# Designing a nanobody against a DUF3601 protein

The target is a DUF3601 domain-containing protein from Lactobacillales.

Target sequence: MQLNETGTMAVQTSRIIRNVFGDRMYGSGIYDVIDEPNHHTFKLKFRVYNFAGVKFQYENDFFEIYLFLNGEEGLLLSKPNSRYSEISDWDAYLKEIILEIESYIPEKYLKAKGWR

Starting nanobody, numbered sequentially along the chain: EVQLVESGGGLVQPGGSLRLSCAASGFTFSYGNMYWVRQAPGKGLEWVSEIDQHGSSTKYPQSVRGRFTISRDNAKNTLYLQMNSLRPEDTAVYYCAKPGEKYGGDPRSVRGLVRGQGTLVTVSS

Backbone model:
Amino acid sequence: MQLNETGTMAVQTSRIIRNVFGDRMYGSGIYDVIDEPNHHTFKLKFRVYNFAGVKFQYENDFFEIYLFLNGEEGLLLSKPNSRYSEISDWDAYLKEIILEIESYIPEKYLKAKGWR
Amino acid sequence: EVQLVESGGGLVQPGGSLRLSCAASGFTFSYGNMYWVRQAPGKGLEWVSEIDQHGSSTKYPQSVRGRFTISRDNAKNTLYLQMNSLRPEDTAVYYCAKPGEKYGGDPRSVRGLVRGQGTLVTVSS
Repeated sequence: MQLNETGTMAVQTSRIIRNVFGDRMYGSGIYDVIDEPNHHTFKLKFRVYNFAGVKFQYENDFFEIYLFLNGEEGLLLSKPNSRYSEISDWDAYLKEIILEIESYIPEKYLKAKGWR
Repeated sequence: EVQLVESGGGLVQPGGSLRLSCAASGFTFSYGNMYWVRQAPGKGLEWVSEIDQHGSSTKYPQSVRGRFTISRDNAKNTLYLQMNSLRPEDTAVYYCAKPGEKYGGDPRSVRGLVRGQGTLVTVSS
């Protein structure tokens, strides 16, 4: 299938995340792409550290990043009302998100996998 | 409707090589990881390889590491498996696979994968 603009944006965002997260993540995929007048969405879902799920959710320039530990309700990692267009350095932004995620991961697991 | 069509299987001598292809349609190929799995005669399904949606990360079990290479061409909606230094124990039906809705994301698990019909690889003298 040919990708629309929103689908292309989702693939580009997924690549940025993959490049920063590296071996920390697996099982990634793009979901719920909508590309309609005045309604552009996508979701990225992946797992990290064999402990948690992560969702990157985009809608009309707003984005949210959620961490799912063991329930249906996620922890919001991004600041409220974050704008995709206002992030000038995704590498730096996502590295801070990684530090926040790691605060929920047992230290000995991080050392055993070489992430610390 | 999802379709995965494998090809490139055949009879090859030990030490030989084969390249498998999988034509994908009915879903957005570039949105997710792709997999090869295999089933030897009388055995269960075994995970053979994983490639991420971008083609930038590949994973293999020890049994094939260094001999098999997974790749993808997202412009052509095609998945490949290059198999070198083939051994009799590699004899199996090889399936191209994608994540289903219930797939848990574990790279070593075959549960929840959606497979094609498969292509037979026979490694024999």

All structures and binding outcomes here are computer predictions, with nothing measured in the lab.

## The CDR1 and CDR2 loops

Q: What does S30->F do in the nanobody's CDR1?

A: Predicted binding is weaker, so the starting design remains the parent sequence. A small hydroxyl side chain becomes a bulky ring, but neither version docks reliably enough to show why that hurts.

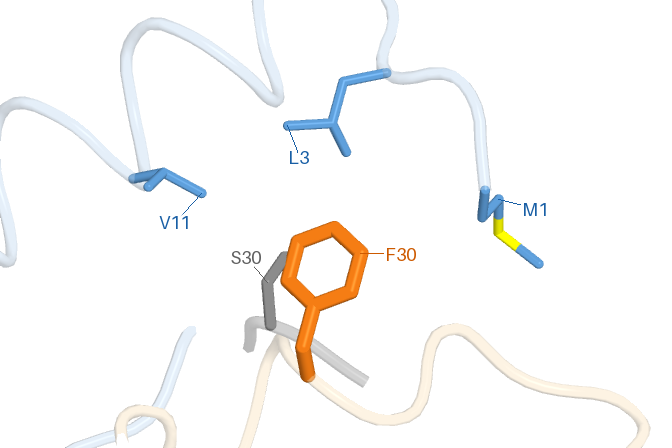
S30->F near target M1, L3 and V11, with the old side chain in gray, the new one in orange and target residues in blue. The close-ups each come from a single predicted structure, whose polar contacts are dashed; the text follows the consensus of the predictions, so the two can differ.

Q: What about Y31->F, next door in CDR1?

A: This variant scores below the parent sequence. It removes only the tyrosine hydroxyl, and with both complexes uncertain, no particular contact can be blamed.

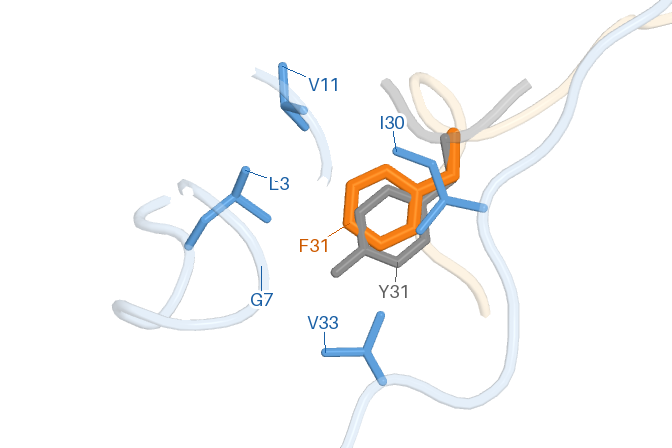
Binder Y31->F with target L3, G7, V11, I30 and V33.

Q: How does H54->F fare in CDR2?

A: Predicted binding is about the same, and the substitution is not kept. The nanobody's placement stays unclear with either the polar or the hydrophobic ring.

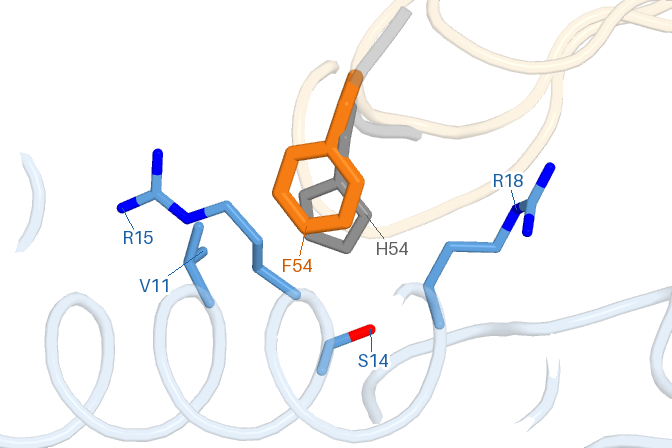
H54->F with target V11, S14, R15 and R18.

Q: Back in CDR1, what is the effect of T28->L?

A: The predicted effect is negative, so T28 stays. Leucine is larger and greasier than threonine, but there is no trustworthy structure to explain the result.

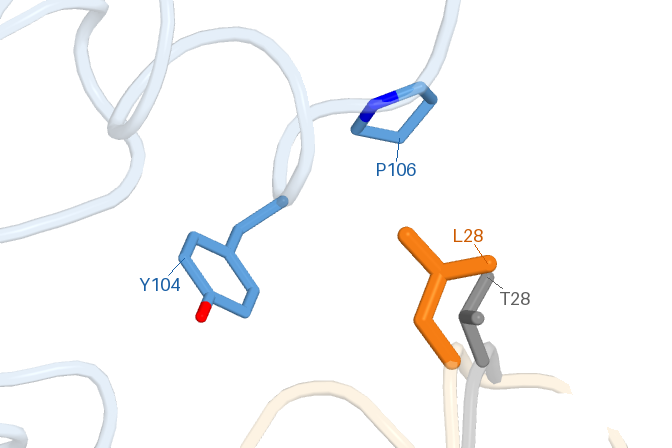
T28->L near target Y104 and P106, with the old binder overlaid on the new pose.

Q: What happens with N33->D in CDR1?

A: The variant is predicted to bind more tightly and becomes the parent sequence. Where the asparagine version had no well-defined placement, D33 forms a salt bridge with R18 on a target helix. It also rests against target loop residues G27 and S28 and hydrogen bonds to their backbone. Aspartate has nearly the shape of asparagine, so its negative charge is probably what anchors it.

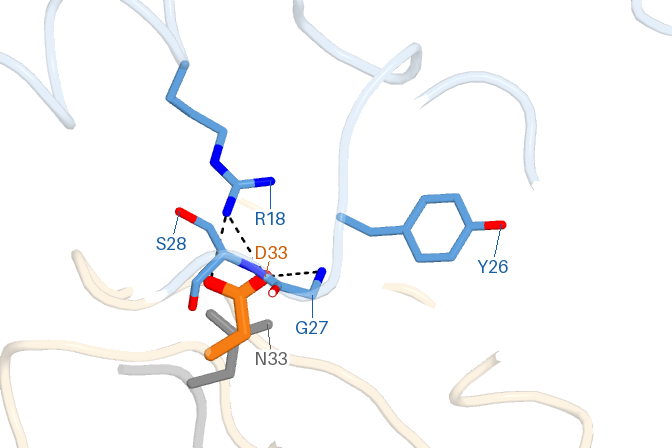
N33->D with target R18, Y26, G27 and S28.

Q: And G32->F, one position earlier?

A: Predicted binding is much stronger, and F32 joins D33 in the parent sequence. The glycine only grazes target S28 and G29, whereas the phenylalanine lies against G29 and Y31 on a target strand. Since G29 has no side chain, it likely leaves room for a ring to cover the strand.

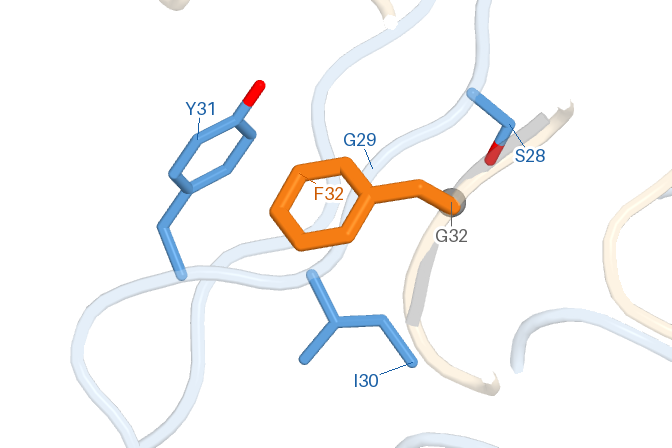
G32->F with target S28, G29, I30 and Y31.

## CDR1 and CDR3 around the target's strands

Q: What does E101->Y do in CDR3?

A: Predicted binding is essentially unchanged, so E101 stays. The glutamate contacts target Y31 and forms a salt bridge with K45, but sits near the like charge of D32. Tyrosine keeps the Y31 contact and hydrogen bonds to D32 and K45, while binder R108 loses its contact with target Y26. These gains and losses may cancel.

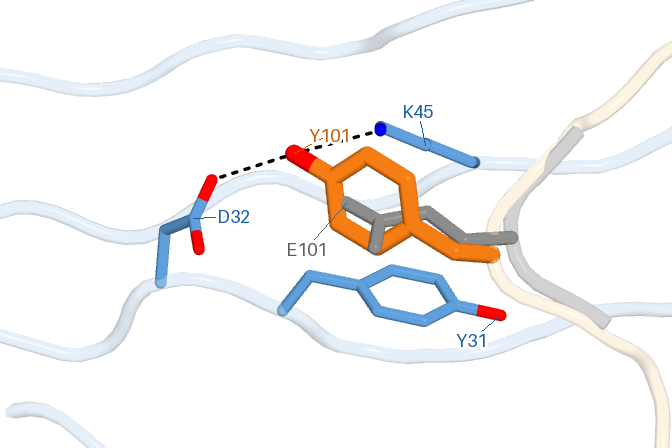
E101->Y with target Y31, D32 and K45.

Q: How does the nanobody respond to Y31->D in CDR1?

A: The variant scores far below the parent sequence. Binder Y31 nestles against target L3, V11, I30 and V33, and its backbone hydrogen bonds to that of I30. With aspartate, the complex can no longer be modelled with confidence, plausibly because burying a charge in this hydrophobic patch is costly.

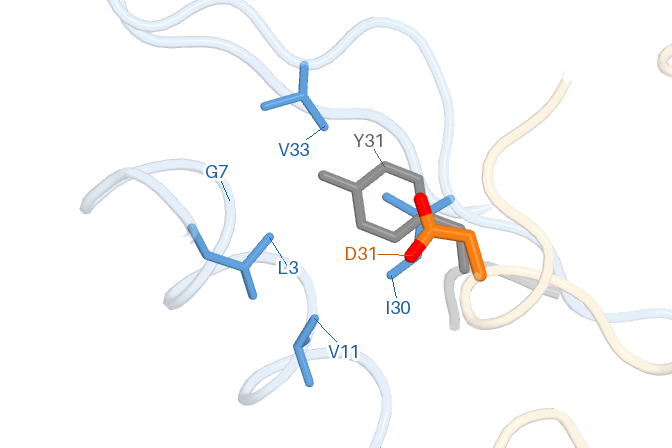
Binder Y31->D with target L3, G7, V11, I30 and V33.

Q: What about the longer side chain of Y31->E?

A: The predicted effect is strongly negative, and the tyrosine stays. Glutamate reaches farther than aspartate but would bring the same charge to the nonpolar surface that tyrosine covers. Again, no dependable binding mode emerges.

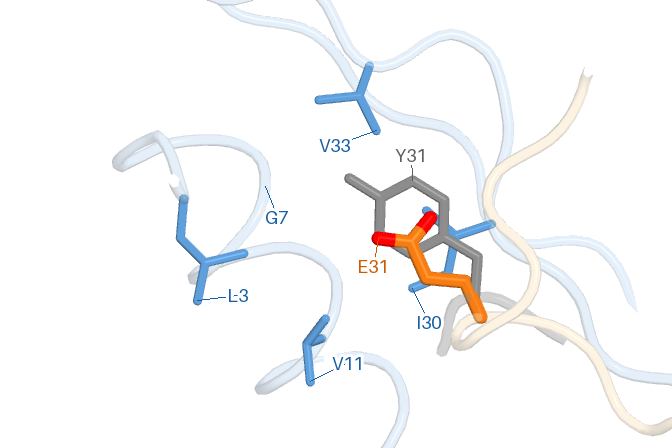
Binder Y31->E with target L3, G7, V11, I30 and V33.

Q: Returning to CDR3, what comes of E101->I?

A: This variant is predicted to bind more weakly and is set aside. Isoleucine still leans on target Y31 but gives up the salt bridge to K45. Because tyrosine is tolerated here, the position seems to favor a polar partner for K45, charged or not.

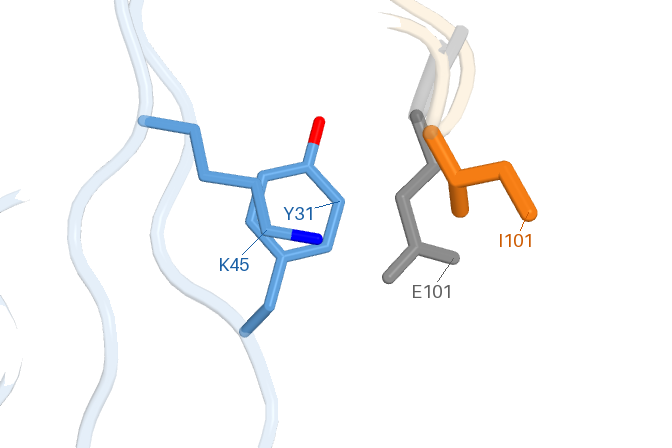
E101->I with target Y31 and K45.

Q: What does D106->H do farther along CDR3?

A: It scores about level with the parent sequence, which keeps D106. The aspartate just brushes target N50, while histidine sits against target Y26 and R47. Binder E101 also gains packing with target K45, but binder R108 parts from target Y26, which may offset the new contacts.

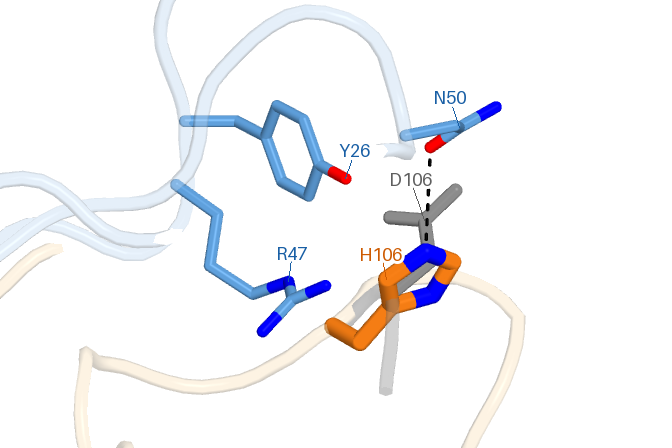
D106->H with target Y26, R47 and N50.

Q: In CDR1, what is the result of Y31->G?

A: Predicted binding is weaker, and the parent sequence stands. Glycine preserves the backbone hydrogen bond to target I30 but has no side chain to cover the hydrophobic patch. CDR2 also loses ground: D52 gives up a salt bridge with target R18, Q53 a hydrogen bond to S28, and H54 its contact with V11.

New contacts from binder E101 to target K45 and from binder D106 to target Y26 apparently do not compensate. Still, the drop is smaller than with the acids, suggesting that a gap costs less than a charge.

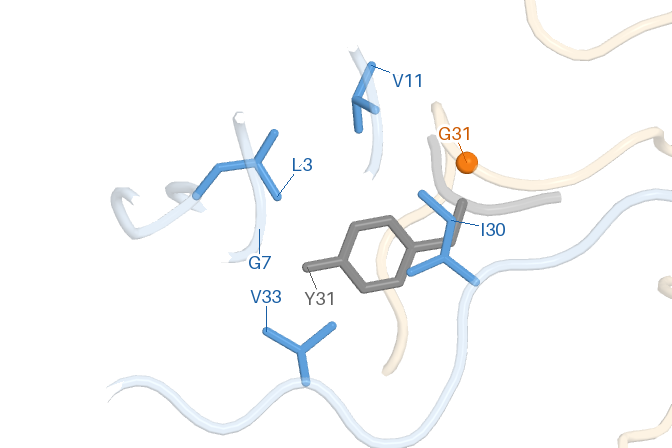
Binder Y31->G with target L3, G7, V11, I30 and V33.

Q: How does a positive charge fare there, with Y31->K?

A: The variant is predicted to bind much more weakly, so Y31 remains. The tyrosine's packing gives way to an uncertain complex. With both signs of charge doing poorly, the likely problem is the patch's hydrophobic character.

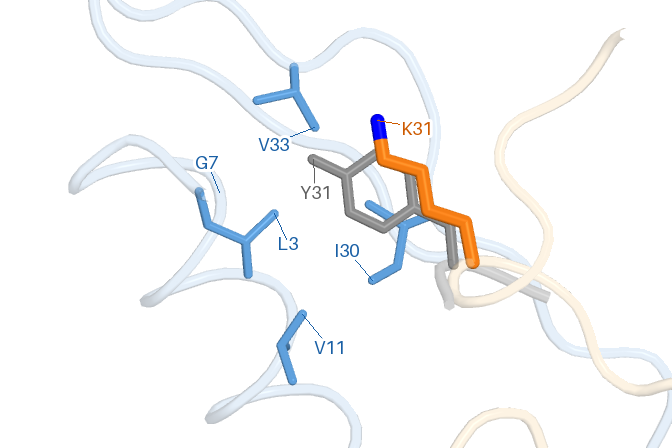
Binder Y31->K with target L3, G7, V11, I30 and V33.

## CDR2 and the target helix

Q: What does H54->F do in a parent sequence carrying F32 and D33?

A: The predicted effect is positive, and F54 is carried forward. Histidine lies against target V11, S14 and R15, hydrogen bonding to S14 and R15. Phenylalanine forgoes those bonds but extends the packing to R18, and its ring may suit the valine and the arginines' nonpolar stems. Meanwhile, binder Q53 trades a hydrogen bond with target S28 for one with R18, and binder D106 gains one with target Y26.

The same substitution makes little difference in the starting design, so it probably pays off only once CDR1 holds the nanobody in place.

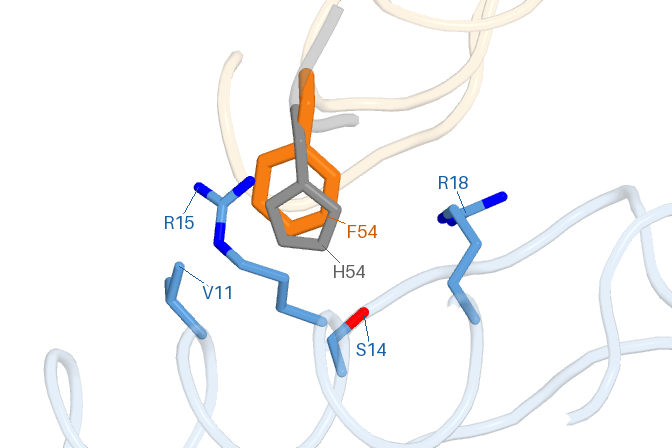
H54->F with target V11, S14, R15 and R18.

Q: What about its neighbor, with Q53->N?

A: The variant scores below the parent sequence and is not kept. Glutamine hydrogen bonds to target S14 and R18, while asparagine, one carbon shorter, only skims V11, S14, R18 and I30, presumably for lack of reach. Binder K59 gains packing against target D23, but binder F54 loses target R18 and binder D106 loses target Y26.

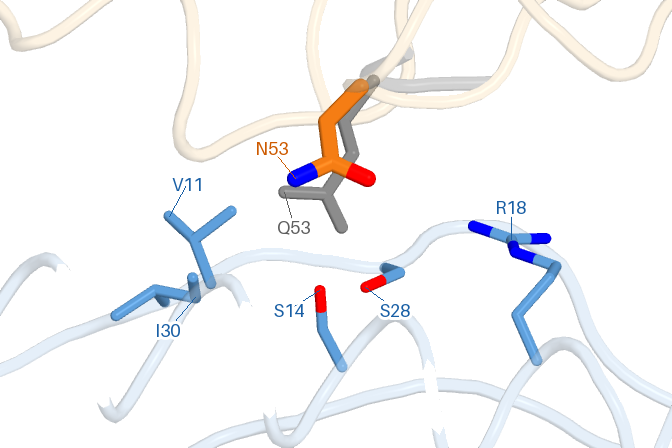
Q53->N with target V11, S14, R18, S28 and I30.

## The whole interface

The best variant is G32->F + N33->D + H54->F. It has a confidently modelled interface and is predicted to bind far more tightly than the starting design.

Final nanobody: EVQLVESGGGLVQPGGSLRLSCAASGFTFSYFDMYWVRQAPGKGLEWVSEIDQFGSSTKYPQSVRGRFTISRDNAKNTLYLQMNSLRPEDTAVYYCAKPGEKYGGDPRSVRGLVRGQGTLVTVSS

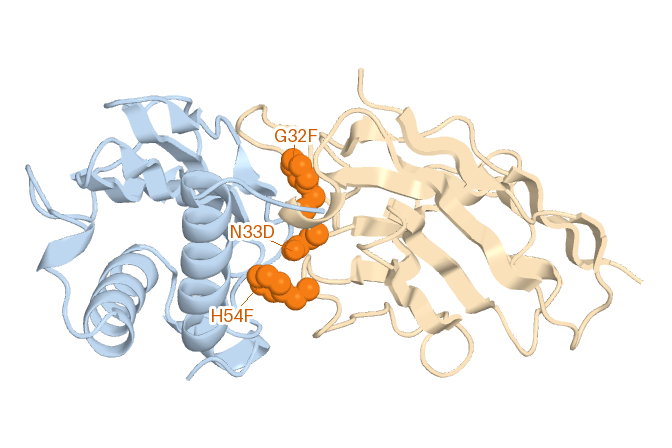
The final complex, with the target in pale blue, the binder in pale orange and side chains that differ from the start as orange spheres.

The predictions favor a binder anchored by CDR1: tyrosine at 31 for the target's hydrophobic patch, phenylalanine at 32 over the strand, and aspartate at 33 for target R18. With those in place, they favor phenylalanine at 54 against the helix and a polar side chain with glutamine's reach at 53. In CDR3, position 101 does best with a polar partner for target K45, while 106 accepts aspartate or histidine.

Above all, the predictions argue against a charge at binder position 31. They also disfavor removing that side chain, shortening Q53, or placing a nonpolar residue such as isoleucine at 101.